A helical minibinder against a phage tail assembly protein

The surface covered by the binder, on a phage tail assembly protein from Pseudomonadota, was built mostly from helices. It offered a nonpolar patch of leucine, valine and alanine side chains bordered by a loop proline, along with a pair of neighboring serines and a helix bearing a methionine and a glutamate.

The target sequence, which may be one domain of the protein, was: MAETATQKPGVLKEVKLPSGAQAIFYRRKGVALINAQRKAGGDSSRVAFALLSEIVEVDGKPCLMEDFDEMDLFDVMRLSEELGELGKSGQTPKP

The starting design, a minibinder of 64 residues, was: SPMLERGLEEVAKIDDRDLLRRVIRVADVHEPFAGLSDQEVAAEYRQLREAAERKLARLEAEAQ

Predicted complex (target, then binder):
Amino acid sequence: MAETATQKPGVLKEVKLPSGAQAIFYRRKGVALINAQRKAGGDSSRVAFALLSEIVEVDGKPCLMEDFDEMDLFDVMRLSEELGELGKSGQTPKP
Amino acid sequence: SPMLERGLEEVAKIDDRDLLRRVIRVADVHEPFAGLSDQEVAAEYRQLREAAERKLARLEAEAQ
Repeated sequence: MAETATQKPGVLKEVKLPSGAQAIFYRRKGVALINAQRKAGGDSSRVAFALLSEIVEVDGKPCLMEDFDEMDLFDVMRLSEELGELGKSGQTPKP
Repeated sequence: SPMLERGLEEVAKIDDRDLLRRVIRVADVHEPFAGLSDQEVAAEYRQLREAAERKLARLEAEAQ
């Protein structure tokens, strides 16, 4: 189902994860970070995962923050690394 | 905290230098986001990164 992808035209990059899944990083505004902090619900250790859930779709589907708990470890590490790379390039929402 | 204690135990088990380098990068990414609301949790990510760095340095010295 491509509906979500067509409704979010601001694609920053596409990443093939080690498992073979396709991750799409979308351009978001600063409110995504505010929403991420709210989603984390006081669990500061999960803010980056909450931000990933605001930015990234995997295989054309949105991710819930909780989905990362069941995702392949190397996929999660790659997503985290790619989030960090966006901050270095100055292209996207940053801490 | 239990999260930090668990993470430190897992890092101690890693013998793959490239994996340790990845752990360092990942912890470095998460630290500032945690620090937006809780400096103590940010410090936990920093401690995890530092532990991985120390393990990596030991493995690099042993490889000489």

All structures and binding outcomes described here were predicted by computer, and none was measured. A script chose the swaps, and each mutant was made from and compared with the working design, meaning the best one up to that point. At the start, the binder lay with its second helix across the target, while the following loop and third helix reached the target's S44 and S45.

The first mutant was R22->S. In the binder's second helix, R22 rested against target M77 and E81 and formed a salt bridge, a pairing of opposite charges, with the glutamate. The swap was predicted to destabilize the complex severely. The mutant could not be placed on the target with confidence, plausibly because serine has neither the charge of arginine nor its long reach.

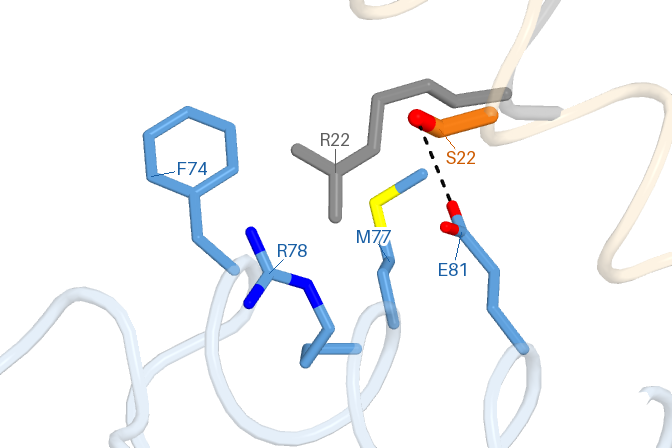
R22->S near target F74, M77, R78 and E81, with the old side chain in gray, the new one in orange and target residues in blue. Only one of the repeated predictions is pictured each time, with dashes for its possible hydrogen bonds; the text goes by what most predictions agree on, which may be fewer bonds.

V41->L changed a valine in the third helix that touched target S44 and S45. This mutant scored far below the working design and had no reliable bound arrangement. Leucine is only one carbon larger, but it branches farther from the backbone and may have crowded the two serines.

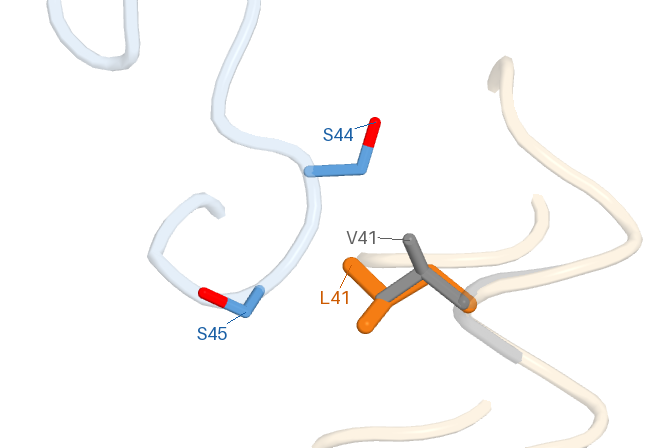
V41->L overlaid on the earlier design's pose, beside target S44 and S45.

L19->M/R25->Y/F33->S altered the second helix in three places. Binder L19 lay against target M77, R25 made a salt bridge with target E81, and F33 sat in the patch formed by target L33, V47, A48, L51 and P95. The calculation strongly disfavored the combination and left its placement uncertain. Losing either the aromatic ring or the charge pair could have been costly, but the effects could not be separated.

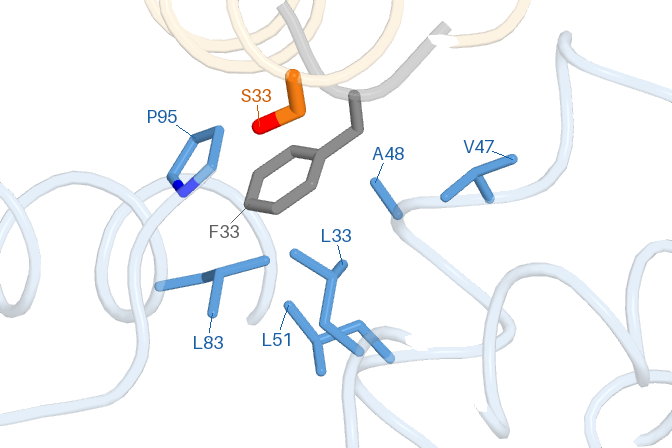
F33->S overlaid on the earlier pose, among target L33, V47, A48, L51, L83 and P95.

In R22->E/P32->L/F33->A, the binder residues replaced were the arginine beside target M77 and E81, a proline touching target P95, and the phenylalanine in the nonpolar patch. The set was predicted to be very harmful, and no dependable complex emerged. A glutamate might repel target E81, alanine would leave much of the patch uncovered, and removing a proline could alter the local backbone. Any of these may have contributed.

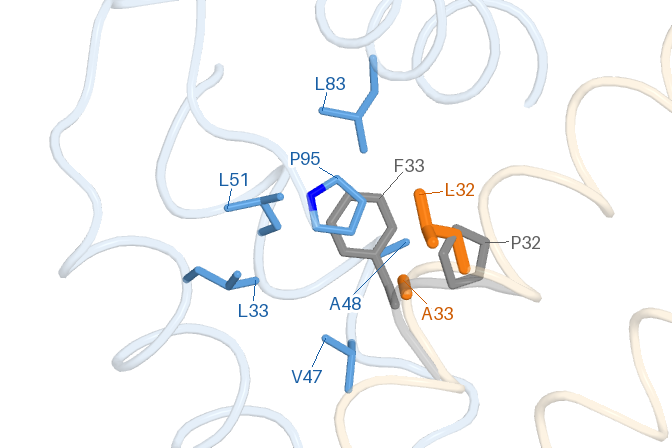
F33->A and P32->L overlaid on the earlier pose, with target L33, V47, A48, L51, L83 and P95.

F33->M changed only the binder residue in that patch, exchanging its ring for a flexible nonpolar chain. It scored far below the working design. With no trustworthy placement to inspect, the likely reading was that nonpolar character alone was insufficient here, and that the broad, rigid ring fitted the patch in a way methionine could not.

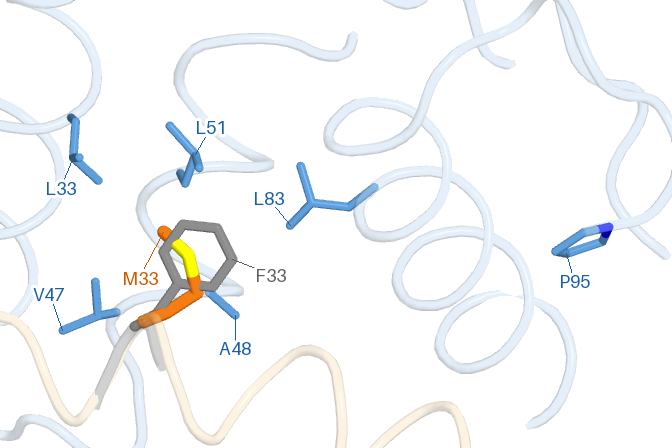
F33->M among target L33, V47, A48, L51, L83 and P95.

R25->H replaced the other binder arginine that leaned on target E81 and paired with its charge. The swap was heavily disfavored by the calculation, which found no convincing way to seat the binder. Histidine is shorter and mostly uncharged at neutral pH, so it probably could not maintain the salt bridge.

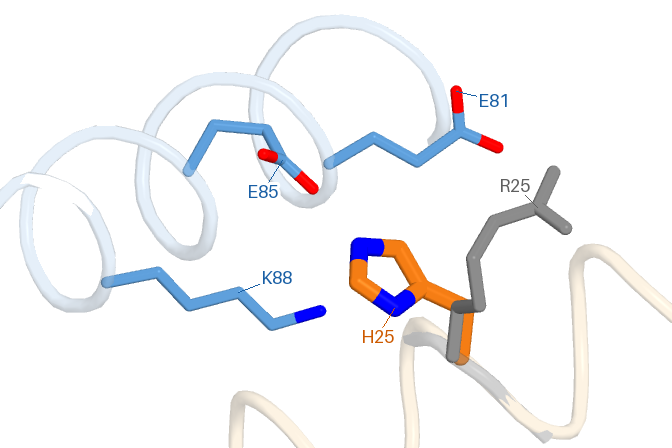
R25->H near target E81, E85 and K88.

P2->S fell in the loop at the binder's amino terminus, where the proline had no consistent contact with the target. The mutant scored above the starting sequence and became the working design. Serine made no lasting contact either, so the interface did not explain the gain, although an effect on how the first helix began was possible.

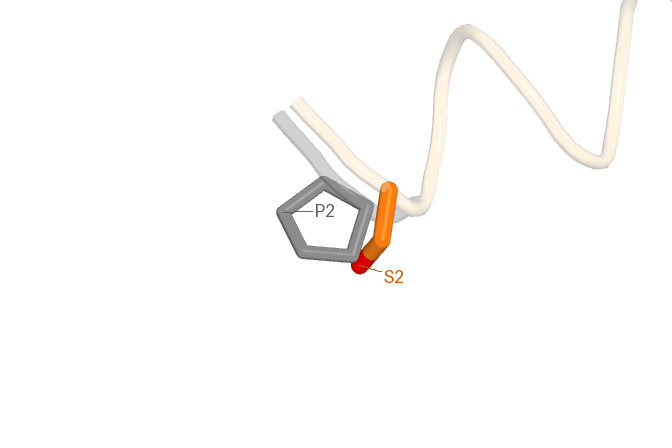
P2->S, with no target residue close enough to be drawn.

R22->S was then made with S2 in place, again removing the arginine that met target M77 and E81. It was predicted to be very harmful here too, and the binder's position was unresolved. The change at the terminus apparently did not compensate for the lost packing and charge.

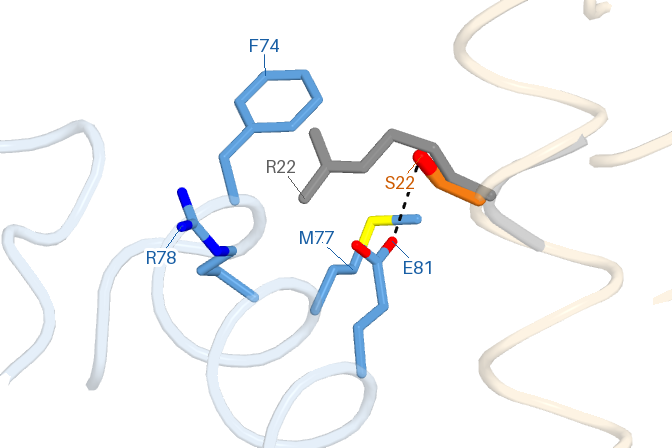
R22->S beside target F74, M77, R78 and E81.

A34->L enlarged a small residue late in the second helix that sat against target S44. The calculation strongly disfavored it and gave no clear binding arrangement. Alanine lets a helix approach another surface closely, and leucine may have been too bulky for that gap, much as at binder position 41.

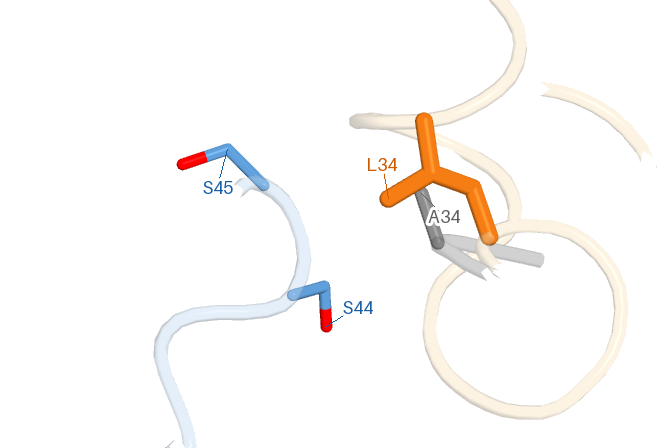
A34->L overlaid on the earlier pose, next to target S44 and S45.

V23->A trimmed a second-helix valine that only grazed target M77. This mutant scored below the working design. Alanine still brushed the same methionine, so the contacts offered little explanation, and any difference may have arisen in the binder's own packing.

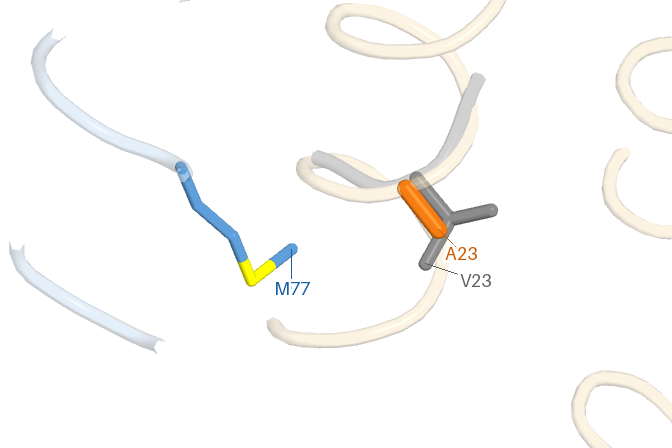
V23->A near target M77.

L19->M changed a binder leucine that, in the working design, lay against both F74 and M77 of the target. The swap was predicted to destabilize the complex. Methionine kept both partners, leaving the cause unclear. Its more flexible chain may have fitted less snugly than the branched leucine.

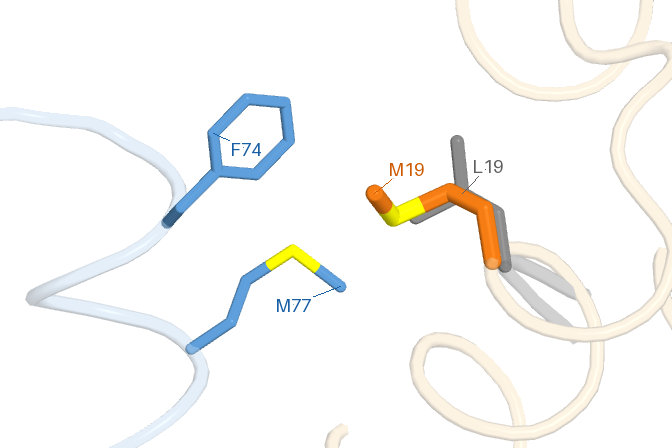
L19->M with target F74 and M77.

E5->L replaced a first-helix glutamate that had no regular partner on the target. It was favored by the calculation, and the working design now carried P2->S/E5->L. The leucine had no regular partner either, so the benefit seemed indirect. Leucine suits helices well and might have steadied this one or changed how it sat against the rest of the binder.

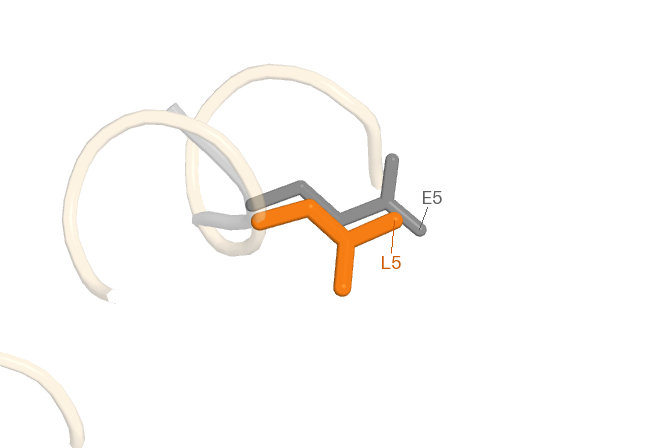
E5->L, with no target residue near enough to be shown.

R25->E/A34->S/L36->A returned to the second helix. Binder R25 paired with target E81, A34 touched target S44, and L36 lay against target L33, Q37 and P95. The mutant scored far below the working design and could not be positioned reliably. Placing a negative charge beside target E81 was a plausible cause, in keeping with the other losses of R25, but the shortened side chain at 36 or the new hydroxyl at 34 could also have mattered.

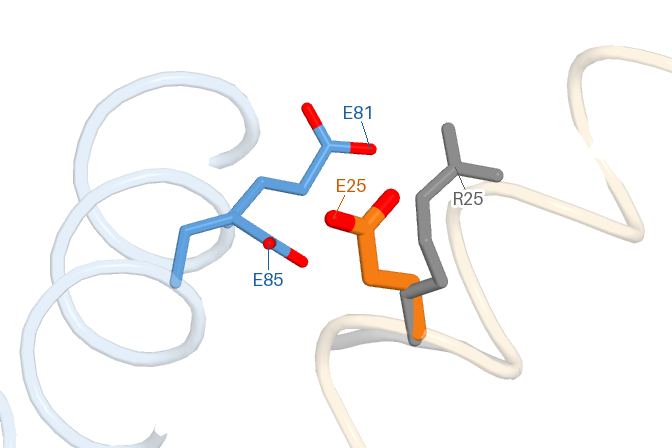
R25->E overlaid on the earlier pose, near target E81 and E85.

H30->V removed a second-helix histidine that nestled against target A48 and F49 and hydrogen bonded to target S80. It was predicted to destabilize the complex greatly, and no well-defined interface remained. Valine is shorter and its side chain cannot form hydrogen bonds, so it probably failed to replace either the ring's packing or its polar link.

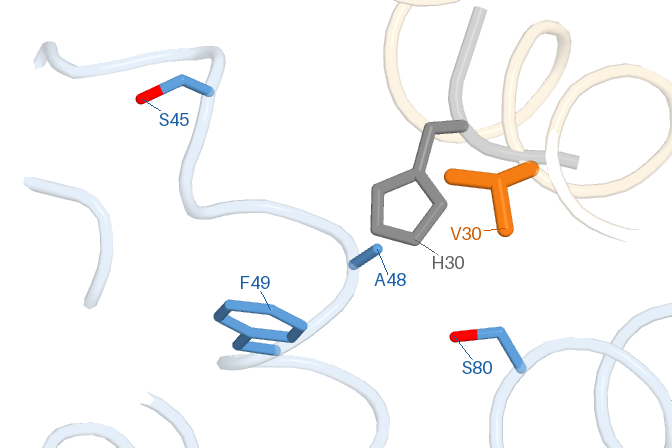
H30->V among target S45, A48, F49 and S80.

R22->S was next applied to the design carrying both S2 and L5, where the arginine still contacted target M77 and bridged to E81. The calculation again strongly disfavored it. No credible bound position was found, suggesting that the interface still depended on the arginine in this setting.

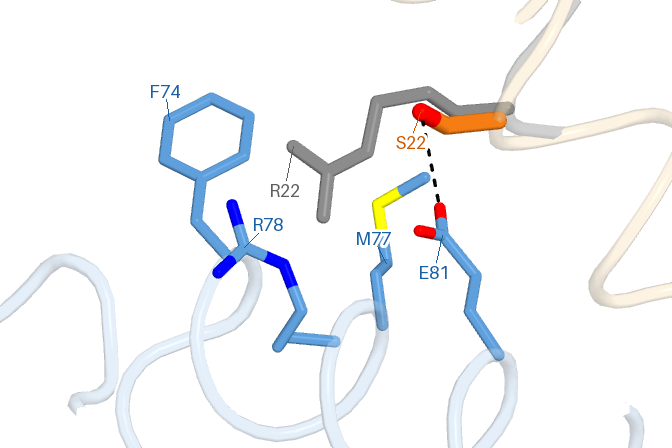
R22->S with target F74, M77, R78 and E81.

R22->S/V23->A/Q39->E combined swaps in the second and third helices. Binder R22 held its contacts with target M77 and E81, V23 lightly touched target M77, and Q39 had no persistent target contact. The combination was predicted to stabilize the complex, and all three swaps entered the working design.

Binder S22 now hydrogen bonded to target E81, and the interface shifted toward the first helix. Binder L8 came against target M77, and binder V11 met target F74 and M77. In exchange, the binder's L19, A34 and L36 lost their contacts with the target's M77, S44 and L33, respectively. Shrinking positions 22 and 23 together may have let the first helix approach, whereas shrinking either alone removed packing with nothing gained. Q39->E was never tested separately, however, so its share was unknown and the credit belonged to the set.

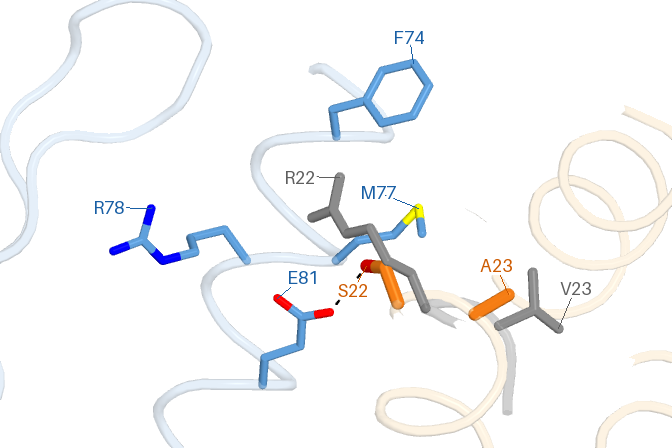
R22->S and V23->A near target F74, M77, R78 and E81.

L4->E changed a first-helix leucine that now rested on target F49. It was predicted to be very harmful, leaving the binder without a dependable placement. A glutamate against an aromatic ring would have to give up water without gaining a charged partner, which probably made it a poor substitute.

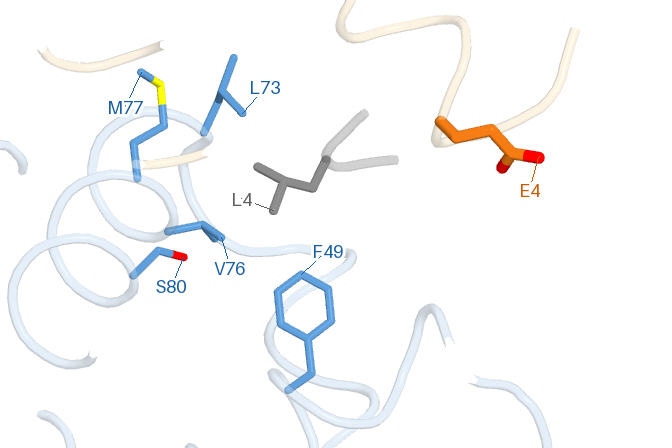
L4->E overlaid on the earlier pose, with target F49, L73, V76, M77 and S80.

L8->V shortened the first-helix leucine that lay against target M77. The mutant scored far below the working design, and its bound arrangement was uncertain. Valine may have fallen short of the methionine, and its branching close to the backbone also makes it less suited to a helix.

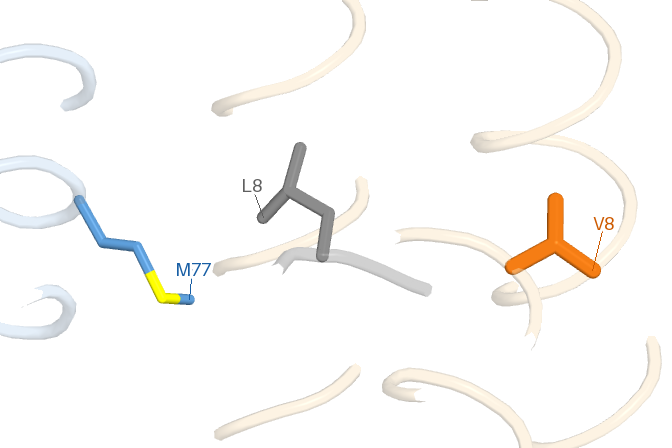
L8->V overlaid on the earlier pose, beside target M77.

The best design overall carried P2->S/E5->L/R22->S/V23->A/Q39->E. It scored far above the starting design, and its interface was predicted with confidence.

Its sequence was: SSMLLRGLEEVAKIDDRDLLRSAIRVADVHEPFAGLSDEEVAAEYRQLREAAERKLARLEAEAQ

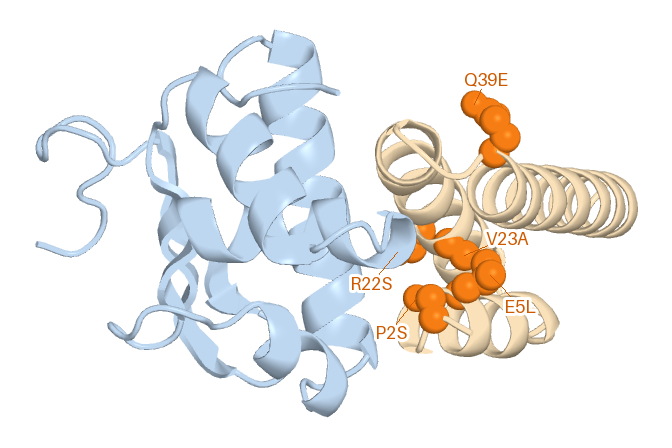
The whole final complex, with the target in pale blue, the binder in pale orange and the side chains that differ from the start as orange spheres.

Taken together, the predictions favored a binder with well-fitted nonpolar side chains and a few specific polar partners. On the second helix, they favored phenylalanine at 33 to cover target L33, V47, A48, L51, L83 and P95, histidine at 30 to meet target A48 and F49 and hydrogen bond to S80, and arginine at 25 to pair with target E81. Binder V26, V29, P32 and L36 added packing, though none was tested alone. On the first helix, the predictions favored leucines at 4 and 8 against target F49 and M77, accompanied by the untested V11 against target F74 and M77. At binder position 22, serine was favored over arginine only in company with A23 and E39, while S2 and L5 were predicted to help without steady target contact.

The changes to avoid, by these predictions, were removing the ring at binder position 33 or 30, losing the positive charge at 25, putting a negative charge at 4 and shortening the leucine at 8. In the earlier arrangement, extra bulk at 34 or 41, facing the target's serines, was also disfavored. Even swaps between similar nonpolar residues could carry a large predicted cost, while two swaps disfavored singly were part of a favored combination, so each side chain had to be judged together with its neighbors.